# Antibody Fv designs against an Rv3235 family protein

The target is an Rv3235 family protein from Nocardiaceae.

Target sequence: MTPGERQASDDAQRGAEHALRLILEVLDRRRATARLGGLFTPTVVESLKTLVNSQPPGQSLGTASLRRVHVSRCAKNSAEVFGTYARGPRIFAVAARLEYRKTARHSGWTVTSVRIR

Starting Fv, numbered sequentially along each chain: VH: QVQLEQSGAEVKKPGSSVKVSCKASGPSFERAAISWVRQAPGQGLEWMGRILVIFDFTNYAQKFQGRVTFTADKSTATSYMELRSLKSEDTAVYYCARSIDEFGLTGFDVWGLGTTVTVSS VL: DIVMTQSPLSLPVIPGEPASISCRSSQSVVYYDGDNYLDWYLQKPGQSPQLLIYLASNRASGVPDRFSGSGSGTDFTLTISRVEAEDVGVYYCLQAVQASSATFGGGTKLEIK

Backbone model:
């Protein structure tokens, strides 16, 4: 693996971990969806609002703690992400799709879909 | 206690497809990670991929990408492996296996008995 | 893909004596969470594989404590402190550090002298 390939892989992993932590903070009402910036598409932001308002799975069990994050690159500019998190004694799952976007103003990984169970 | 029951042996012609079923008994099928592993006669084990049932989240080994499809039916607690465009070198015993941890990616602690697929003209 | 190399390919042993099986990966199997995604399996003659060790060193339920796993990064060892006749079969290591890829080693056949 070349240094450039290693750096890109590390960046995708860090980006996915960061994105999933932000999602969990939103679900726990520790971060407003307005504070997500450009890391999430408007469609995902609306999905998160809906989930918060309808009470996330296992909310009564305590604060979510991110456990494992696995990134699968499925194309040059897209990745599938699977993660787990704990609330008290119970483990929950999250899946996301990330797309790498390069615009005149910035470049980086953006979350384009999220599923939480 | 989880057990995995696989469908019976199949004899197929080259170019055809096979679909092997893997029915899980016991609770929590939705939280399962099911891997498919094959073993050609006299050969070692070969990982084909996995499905995380909760989201139909699949990972396929590069060798099989485009030729294999994993699905799961939560209502019957059954997962399926379909392998297309069969060749004689696809003759093997096909196993399903479940990971020890919920949503886990490794640690296959429950295995089916295997399904023999024979590809011959 | 990560290449997994097992040695030896064949391991004749005398019952009661120790045995060691080596597994080496072409790349580190340590994931960002710090765990070594390395399993050991035994396939006894005519049977499905069975899990012995997962995440490098955790013994699966029901596996005798004469089996132990060690190593990290790229070099791993399965140790059987006192081989019994029922331990015959083919031993496989598996790496699964990347979600999209998992690779078995080529196998080590343990047999009684």
């Amino acid at each position: 693996m070349t240094p450039g390939e290693r750096q890109a892989s590390d960046d995708a992993q860090r980006g996915a971990e960061h994105a999933l932590r932000l999602i969990l903070e939103v679900l726990d009402r520790r971060r407003a969806t307005a504070r997500l910036g450009g890391l999430f598409t408007p469609t995902v932001v609306e999905s998160l609002k809906t989930l918060v308002n309808s009470q996330p799975p296992g909310q009564s069990l305590g604060t979510a703690s991110l456990r494992r994050v696995h990134v699968s690159r499925c194309a040059k500019n897209s990745a599938e992400v699977f993660g787990t998190y704990a609330r008290g004694p119970r483990i929950f799952a999250v899946a996301a799709r990330l797309e790498y976007r390069k615009t005149a103003r910035h470049s980086g990984w953006t979350v384009t879909s999220v599923r939480i169970r | 206690q989880v057990q995995l029951e696989q469908s019976g042996a199949e004899v197929k012609k080259p170019g055809s497809s096979v679909k092997v079923s893997c029915k899980a008994s016991g609770p929590s099928f939705e939280r399962a990670a099911i891997s498919w592993v094959r073993q050609a006669p006299g050969q070692g084990l070969e990982w084909m991929g996995r499905i995380l049932v909760i989201f139909d989240f699949t990972n396929y080994a590069q060798k099989f990408q485009g030729r294999v499809t994993f699905t799961a039916d939560k209502s019957t607690a059954t997962s399926y492996m379909e392998l297309r465009s069969l060749k004689s070198e696809d003759t093997a015993v096909y196993y399903c296996a479940r990971s020890i941890d919920e949503f886990g990616l490794t640690g296959f602690d429950v295995w089916g008995l295997g399904t023999t697929v024979t590809v011959s003209s | 893909d990560i290449v997994m190399t097992q040695s030896p390919l064949s391991l004749p042993v005398i019952p009661g004596e120790p045995a060691s099986i080596s597994c080496r990966s072409s790349q580190s199997v340590v994931y960002y969470d710090g765990d070594n995604y390395l399993d050991w399996y035994l396939q006894k003659p005519g049977q499905s594989p069975q899990l012995l060790i997962y995440l490098a060193s955790n013994r699966a339920s029901g596996v005798p404590d004469r089996f132990s796993g060690s190593g990290s990064g790229t070099d791993f060892t399965l140790t059987i402190s006192r081989v019994e006749a029922e331990d015959v079969g083919v031993y496989y290591c598996l790496q699964a550090v990347q979600a999209s890829s998992a690779t078995f080693g080529g196998g080590t056949k343990l047999e009684i002298k």

All structures and binding effects here are predicted by computation, not measured in experiments.

## Heavy-chain loops and the target's C-terminal strands

The first design combines heavy-chain R31G and F55L. In the starting Fv, the initial baseline, R31 hydrogen-bonds to the backbone of target I91. F55 lies against target F82, A93, V94, A95, R115 and R117, and its backbone bonds to R115. The design ranks far worse. It yields no reliable binding arrangement, so the cost may come from losing the arginine, the aromatic ring or both.

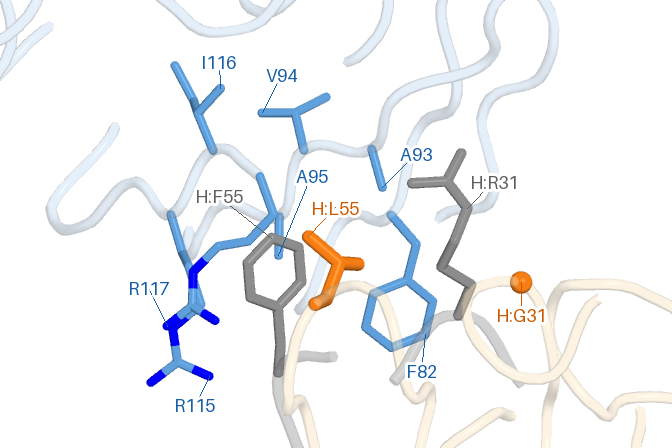
Heavy-chain F55L and R31G, with old side chains gray, new ones orange and target residues, including F82, A93 and R117, blue. Throughout, dashed lines are the polar contacts of just the one model drawn; only those that persist from model to model count as bonds in the text.

Heavy-chain I54P is paired with light-chain D35A. I54 touches target R117 and bonds to it through its backbone, while D35 has no stable target contact. Predicted binding is about unchanged. Proline keeps both interactions and alanine adds none, which may explain the tolerance.

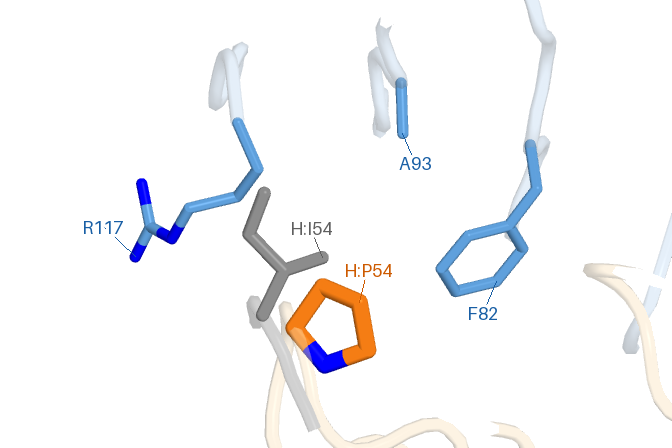
Heavy-chain I54P with target F82, A93 and R117.

Heavy-chain E30D shortens an acidic side chain that has no lasting target contact. The design ranks level with the baseline. Aspartate is also unengaged, and a new bond from light-chain Y32 to the backbone of target D10 brings no evident benefit.

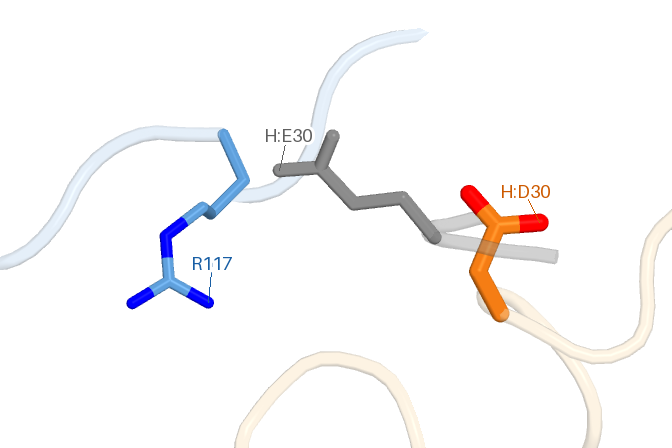
Heavy-chain E30D with target R117.

Heavy-chain E102D shortens another glutamate without a steady target partner, in CDR-H3. This design ranks better and becomes the baseline. D102 finds no partner either, but heavy-chain E30 gains a salt bridge to target R117 and heavy-chain F57 reaches target A95. Light-chain Y31 trades a bond to the target V71 backbone for one to H70. The effect is probably indirect, perhaps through loop shape.

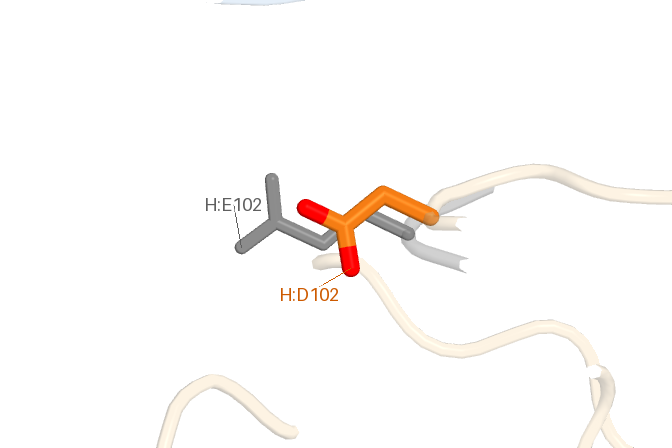
Heavy-chain E102D, with no target residue near enough to draw.

Heavy-chain R31H replaces the arginine that bonds to the target I91 backbone and sits near the like charge of target R90. Binding is predicted to be far weaker, and no dependable complex emerges. Both designs lacking this arginine behave alike, suggesting that its long reach as a hydrogen-bond donor outweighs any repulsion.

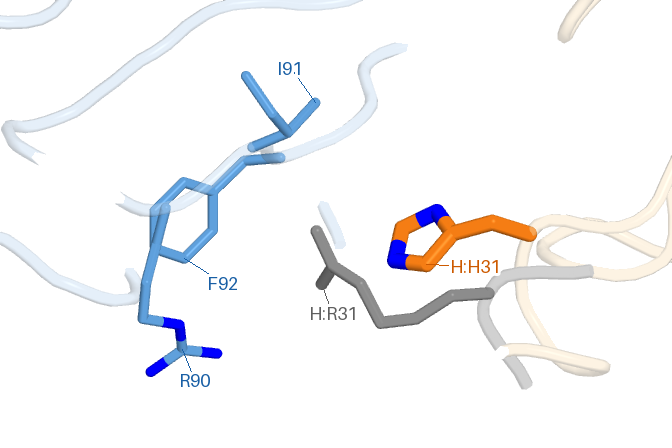
Heavy-chain R31H with target R90, I91 and F92.

## The target's R68–S72 strand and surrounding loops

Heavy-chain L105D and light-chain A99P change CDR-H3 and CDR-L3 together. Both old residues touch target H70, and A99 also touches S72. The design is predicted to bind more tightly, and both edits carry forward. D105 forms a salt bridge with target R68 and a hydrogen bond with H70, while P99 rests along target R68, V69 and H70.

The Fv shifts, bringing heavy-chain F57 onto target H70 and V71, although some contacts disappear, including the heavy-chain F55 bond to target R115. A carboxylate plausibly suits an arginine–histidine patch better than leucine does, but this design cannot separate the edits.

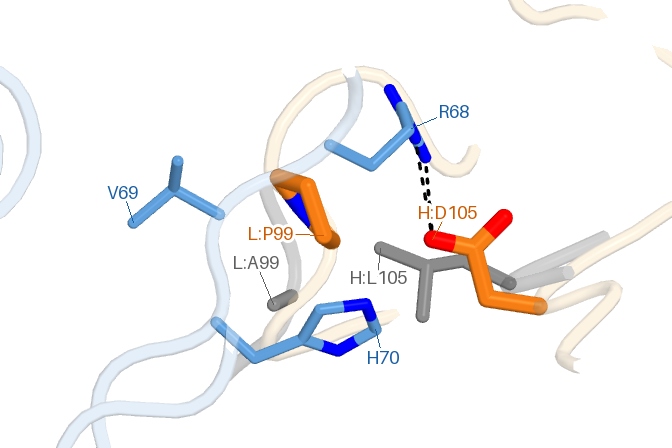
Light-chain A99P and heavy-chain L105D with target R68, V69 and H70, the old binder overlaid on the new pose.

Heavy-chain D56G and D109S remove two negative charges, neither in steady contact with the target. The pair is expected to help and joins the baseline. The new residues remain unengaged, but heavy-chain D105 now also packs against target R68, and light-chain Q98 bonds to target Q13. The contacts do not reveal which edit matters.

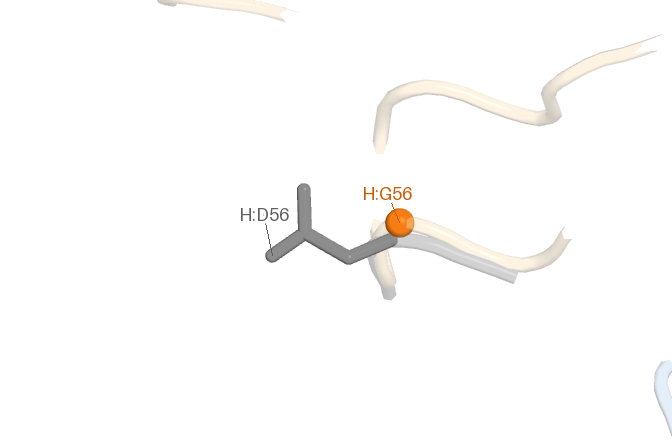
Heavy-chain D56G, with no target residue near enough to draw.

Light-chain S100N alters a serine that hydrogen-bonds to the target V71 backbone. The edit is predicted to impair binding. Asparagine only grazes V71, suggesting that the short hydroxyl fits a spacing the longer amide does not.

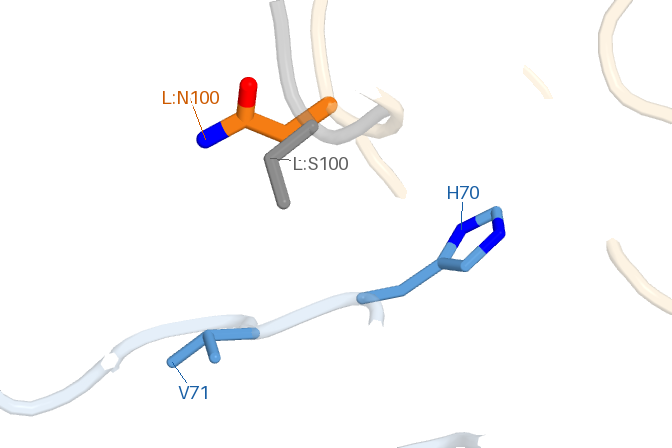
Light-chain S100N with target H70 and V71.

## The surface around target F82 and H70

Heavy-chain L52M comes with light-chain A56V. L52 rests on target F82, whereas A56 has no persistent target contact. The ranking hardly moves, so the baseline stands. Methionine still meets F82, and valine stays unengaged. Heavy-chain R50 gains a bond to target H70 as light-chain Q98 loses its bond to target Q13.

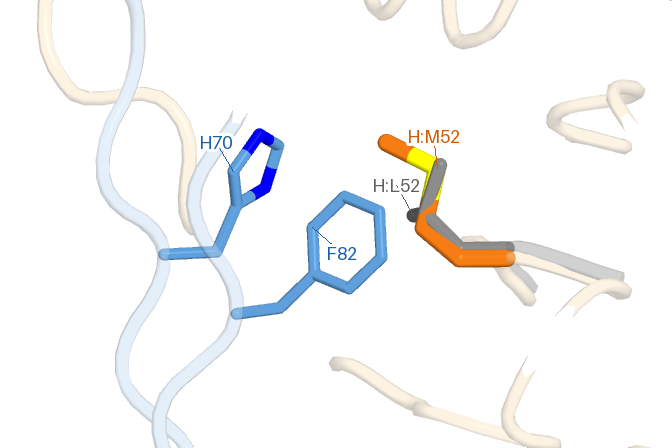
Heavy-chain L52M with target H70 and F82.

Heavy-chain L52M alone changes the same neighbour of target F82. Predicted binding again stays about level. The same hydrogen bonds are exchanged, and heavy-chain D105 loses its packing against target R68. Methionine appears to cover F82 about as well as leucine.

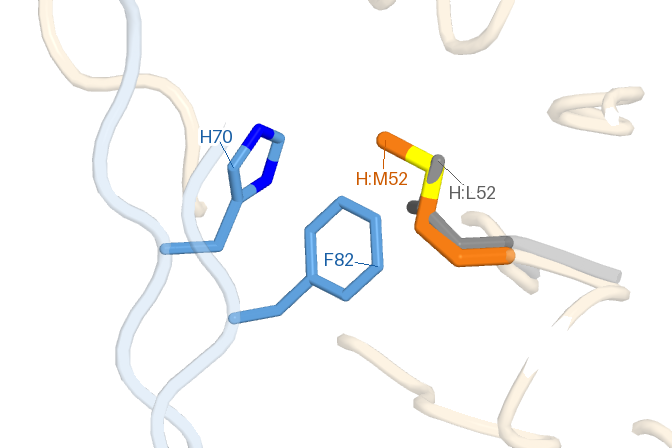
The single heavy-chain L52M edit with target H70 and F82.

Heavy-chain A32S adds a hydroxyl at a CDR-H1 position without regular target contact. It is expected neither to help nor to hurt, and is not kept. Serine finds no target partner, which likely explains the indifference.

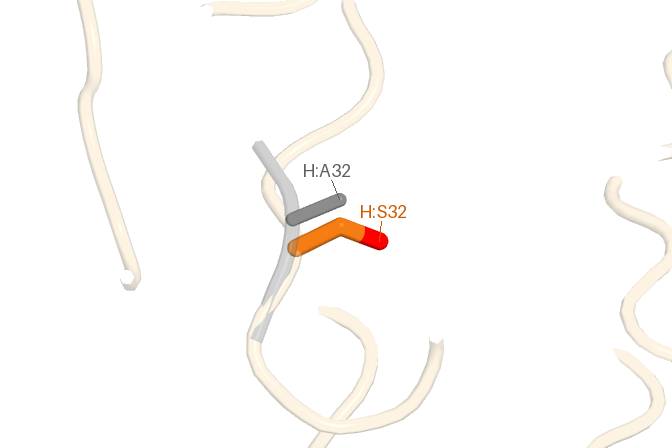
Heavy-chain A32S, with no target residue near enough to draw.

Heavy-chain I54V is combined with the heavy-chain reversal D105L. I54 touches target F82, A93 and R117, and D105 bonds to target R68 and H70. The design ranks worse. Valine retains only R117, while leucine lies on H70 and F82 without the polar bonds. The Fv shifts, and heavy-chain F57 leaves target H70, V71 and E80. Either edit could contribute.

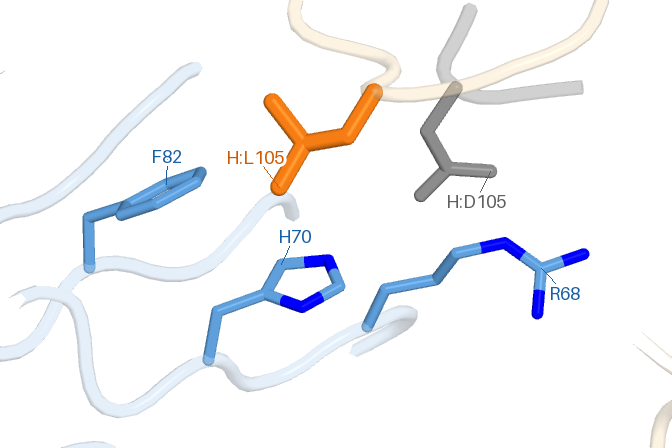
Heavy-chain D105L with target R68, H70 and F82.

Heavy-chain D105L by itself replaces the partner of target R68 and H70. This design is predicted to bind far more weakly. Leucine keeps only nonpolar contact with H70, and heavy-chain F57 loses target H70, V71 and V81. This supports the aspartate's salt bridge and hydrogen bond as an anchor. Why the penalty is smaller alongside I54V is unclear.

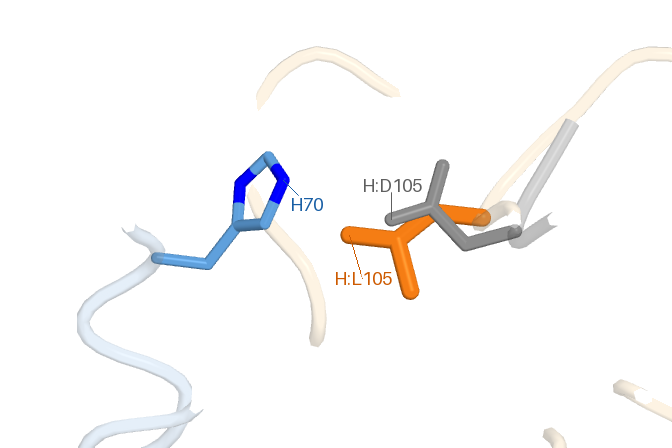
Heavy-chain D105L with target H70, the old binder overlaid on the new pose.

## The hydrophobic patch and the light-chain loops

Heavy-chain L52V and light-chain Q98E alter a contact with target F82 and a hydrogen bond to target Q13, respectively. Together they are expected to hurt greatly. Valine still touches F82, but glutamate disengages and heavy-chain I54 loses target F82 and A93. The L52M designs shed the Q13 bond without penalty, so the shorter side chain or the added charge seems a likelier cause.

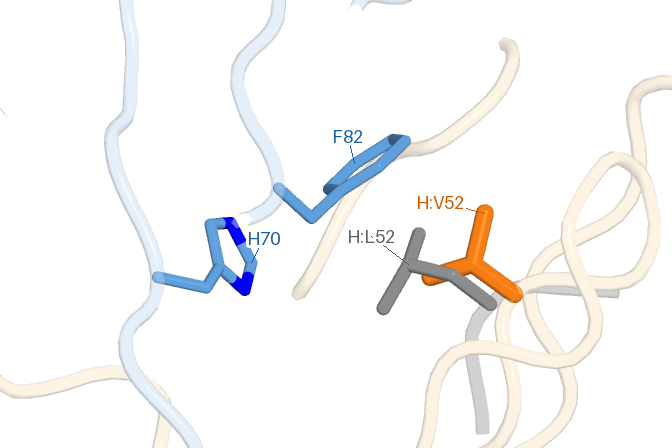
Heavy-chain L52V with target H70 and F82.

Heavy-chain F103Y accompanies light-chain Y31E. F103 covers target F82, T84, I91, F92 and A93, while Y31 lies against target R68 and bonds to the V69 backbone. The design ranks far worse. Y103 loses F92, and E31 exchanges both earlier contacts for a salt bridge to R68. A hydroxyl in a mostly nonpolar patch, the missing light-chain ring or both may outweigh that bridge.

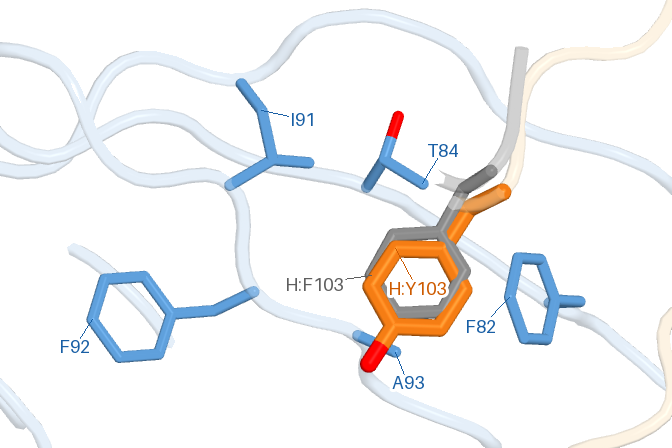
Heavy-chain F103Y with target F82, T84, I91, F92 and A93.

Heavy-chain F55W is paired with light-chain P99D. F55 contacts target F82, A93–A95, R115 and R117, and P99 touches target R68 and H70. Weaker binding is predicted. Tryptophan adds target I116, but heavy-chain I54 loses target A93. Aspartate bonds to target H70 and the V71 backbone but leaves R68. Crowding by the larger ring or loss of proline's rigidity could be responsible.

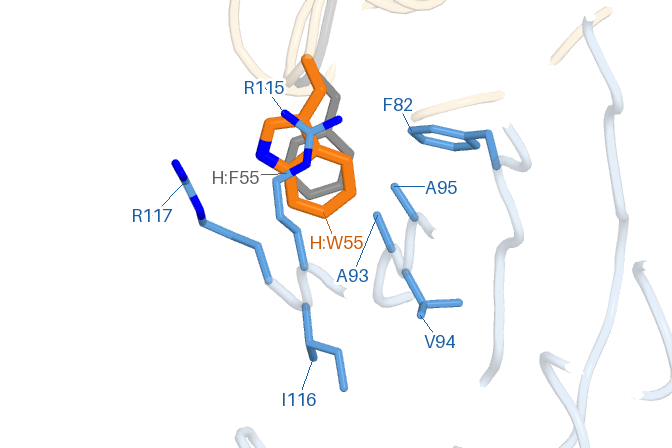
Heavy-chain F55W with target F82, A93–A95 and R115–R117.

## The interface as a whole

The best design carries heavy-chain D56G, E102D, L105D and D109S with light-chain A99P. It ranks far better than the start and has a confidently predicted interface.

Final sequence: VH: QVQLEQSGAEVKKPGSSVKVSCKASGPSFERAAISWVRQAPGQGLEWMGRILVIFGFTNYAQKFQGRVTFTADKSTATSYMELRSLKSEDTAVYYCARSIDDFGDTGFSVWGLGTTVTVSS VL: DIVMTQSPLSLPVIPGEPASISCRSSQSVVYYDGDNYLDWYLQKPGQSPQLLIYLASNRASGVPDRFSGSGSGTDFTLTISRVEAEDVGVYYCLQAVQPSSATFGGGTKLEIK

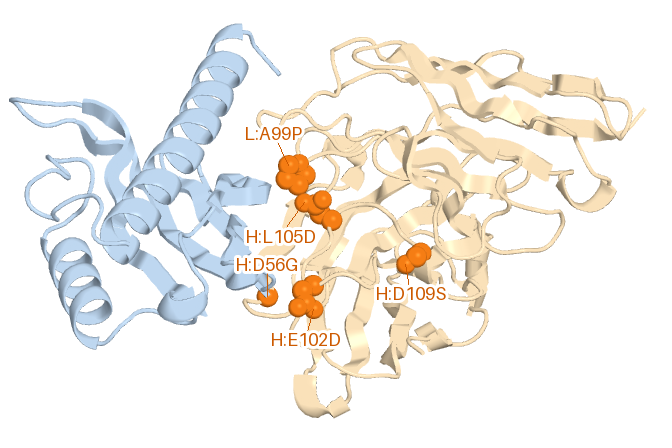
The final complex, with the target pale blue, the binder pale orange and side chains that differ from the start as orange spheres.

The predictions favor hydrophobic cover around target F82 and A93, supplied by heavy-chain F55, F57, F103 and I54, with leucine or methionine at heavy-chain position 52. Beside it, they favor aspartate at heavy-chain position 105 to engage target R68 and H70, with light-chain Y31 and P99 packed nearby. They also favor donors that fit the target's backbone: a long arginine at heavy-chain position 31 and a short serine at light-chain position 100. At heavy-chain position 102, aspartate is preferred to glutamate despite having no steady contact.

Single edits argue against heavy-chain H31 and L105 and light-chain N100. Paired edits suggest, less certainly, avoiding smaller aliphatic or larger aromatic side chains on the hydrophobic patch, and new acidic residues at light-chain positions 31, 98 and 99.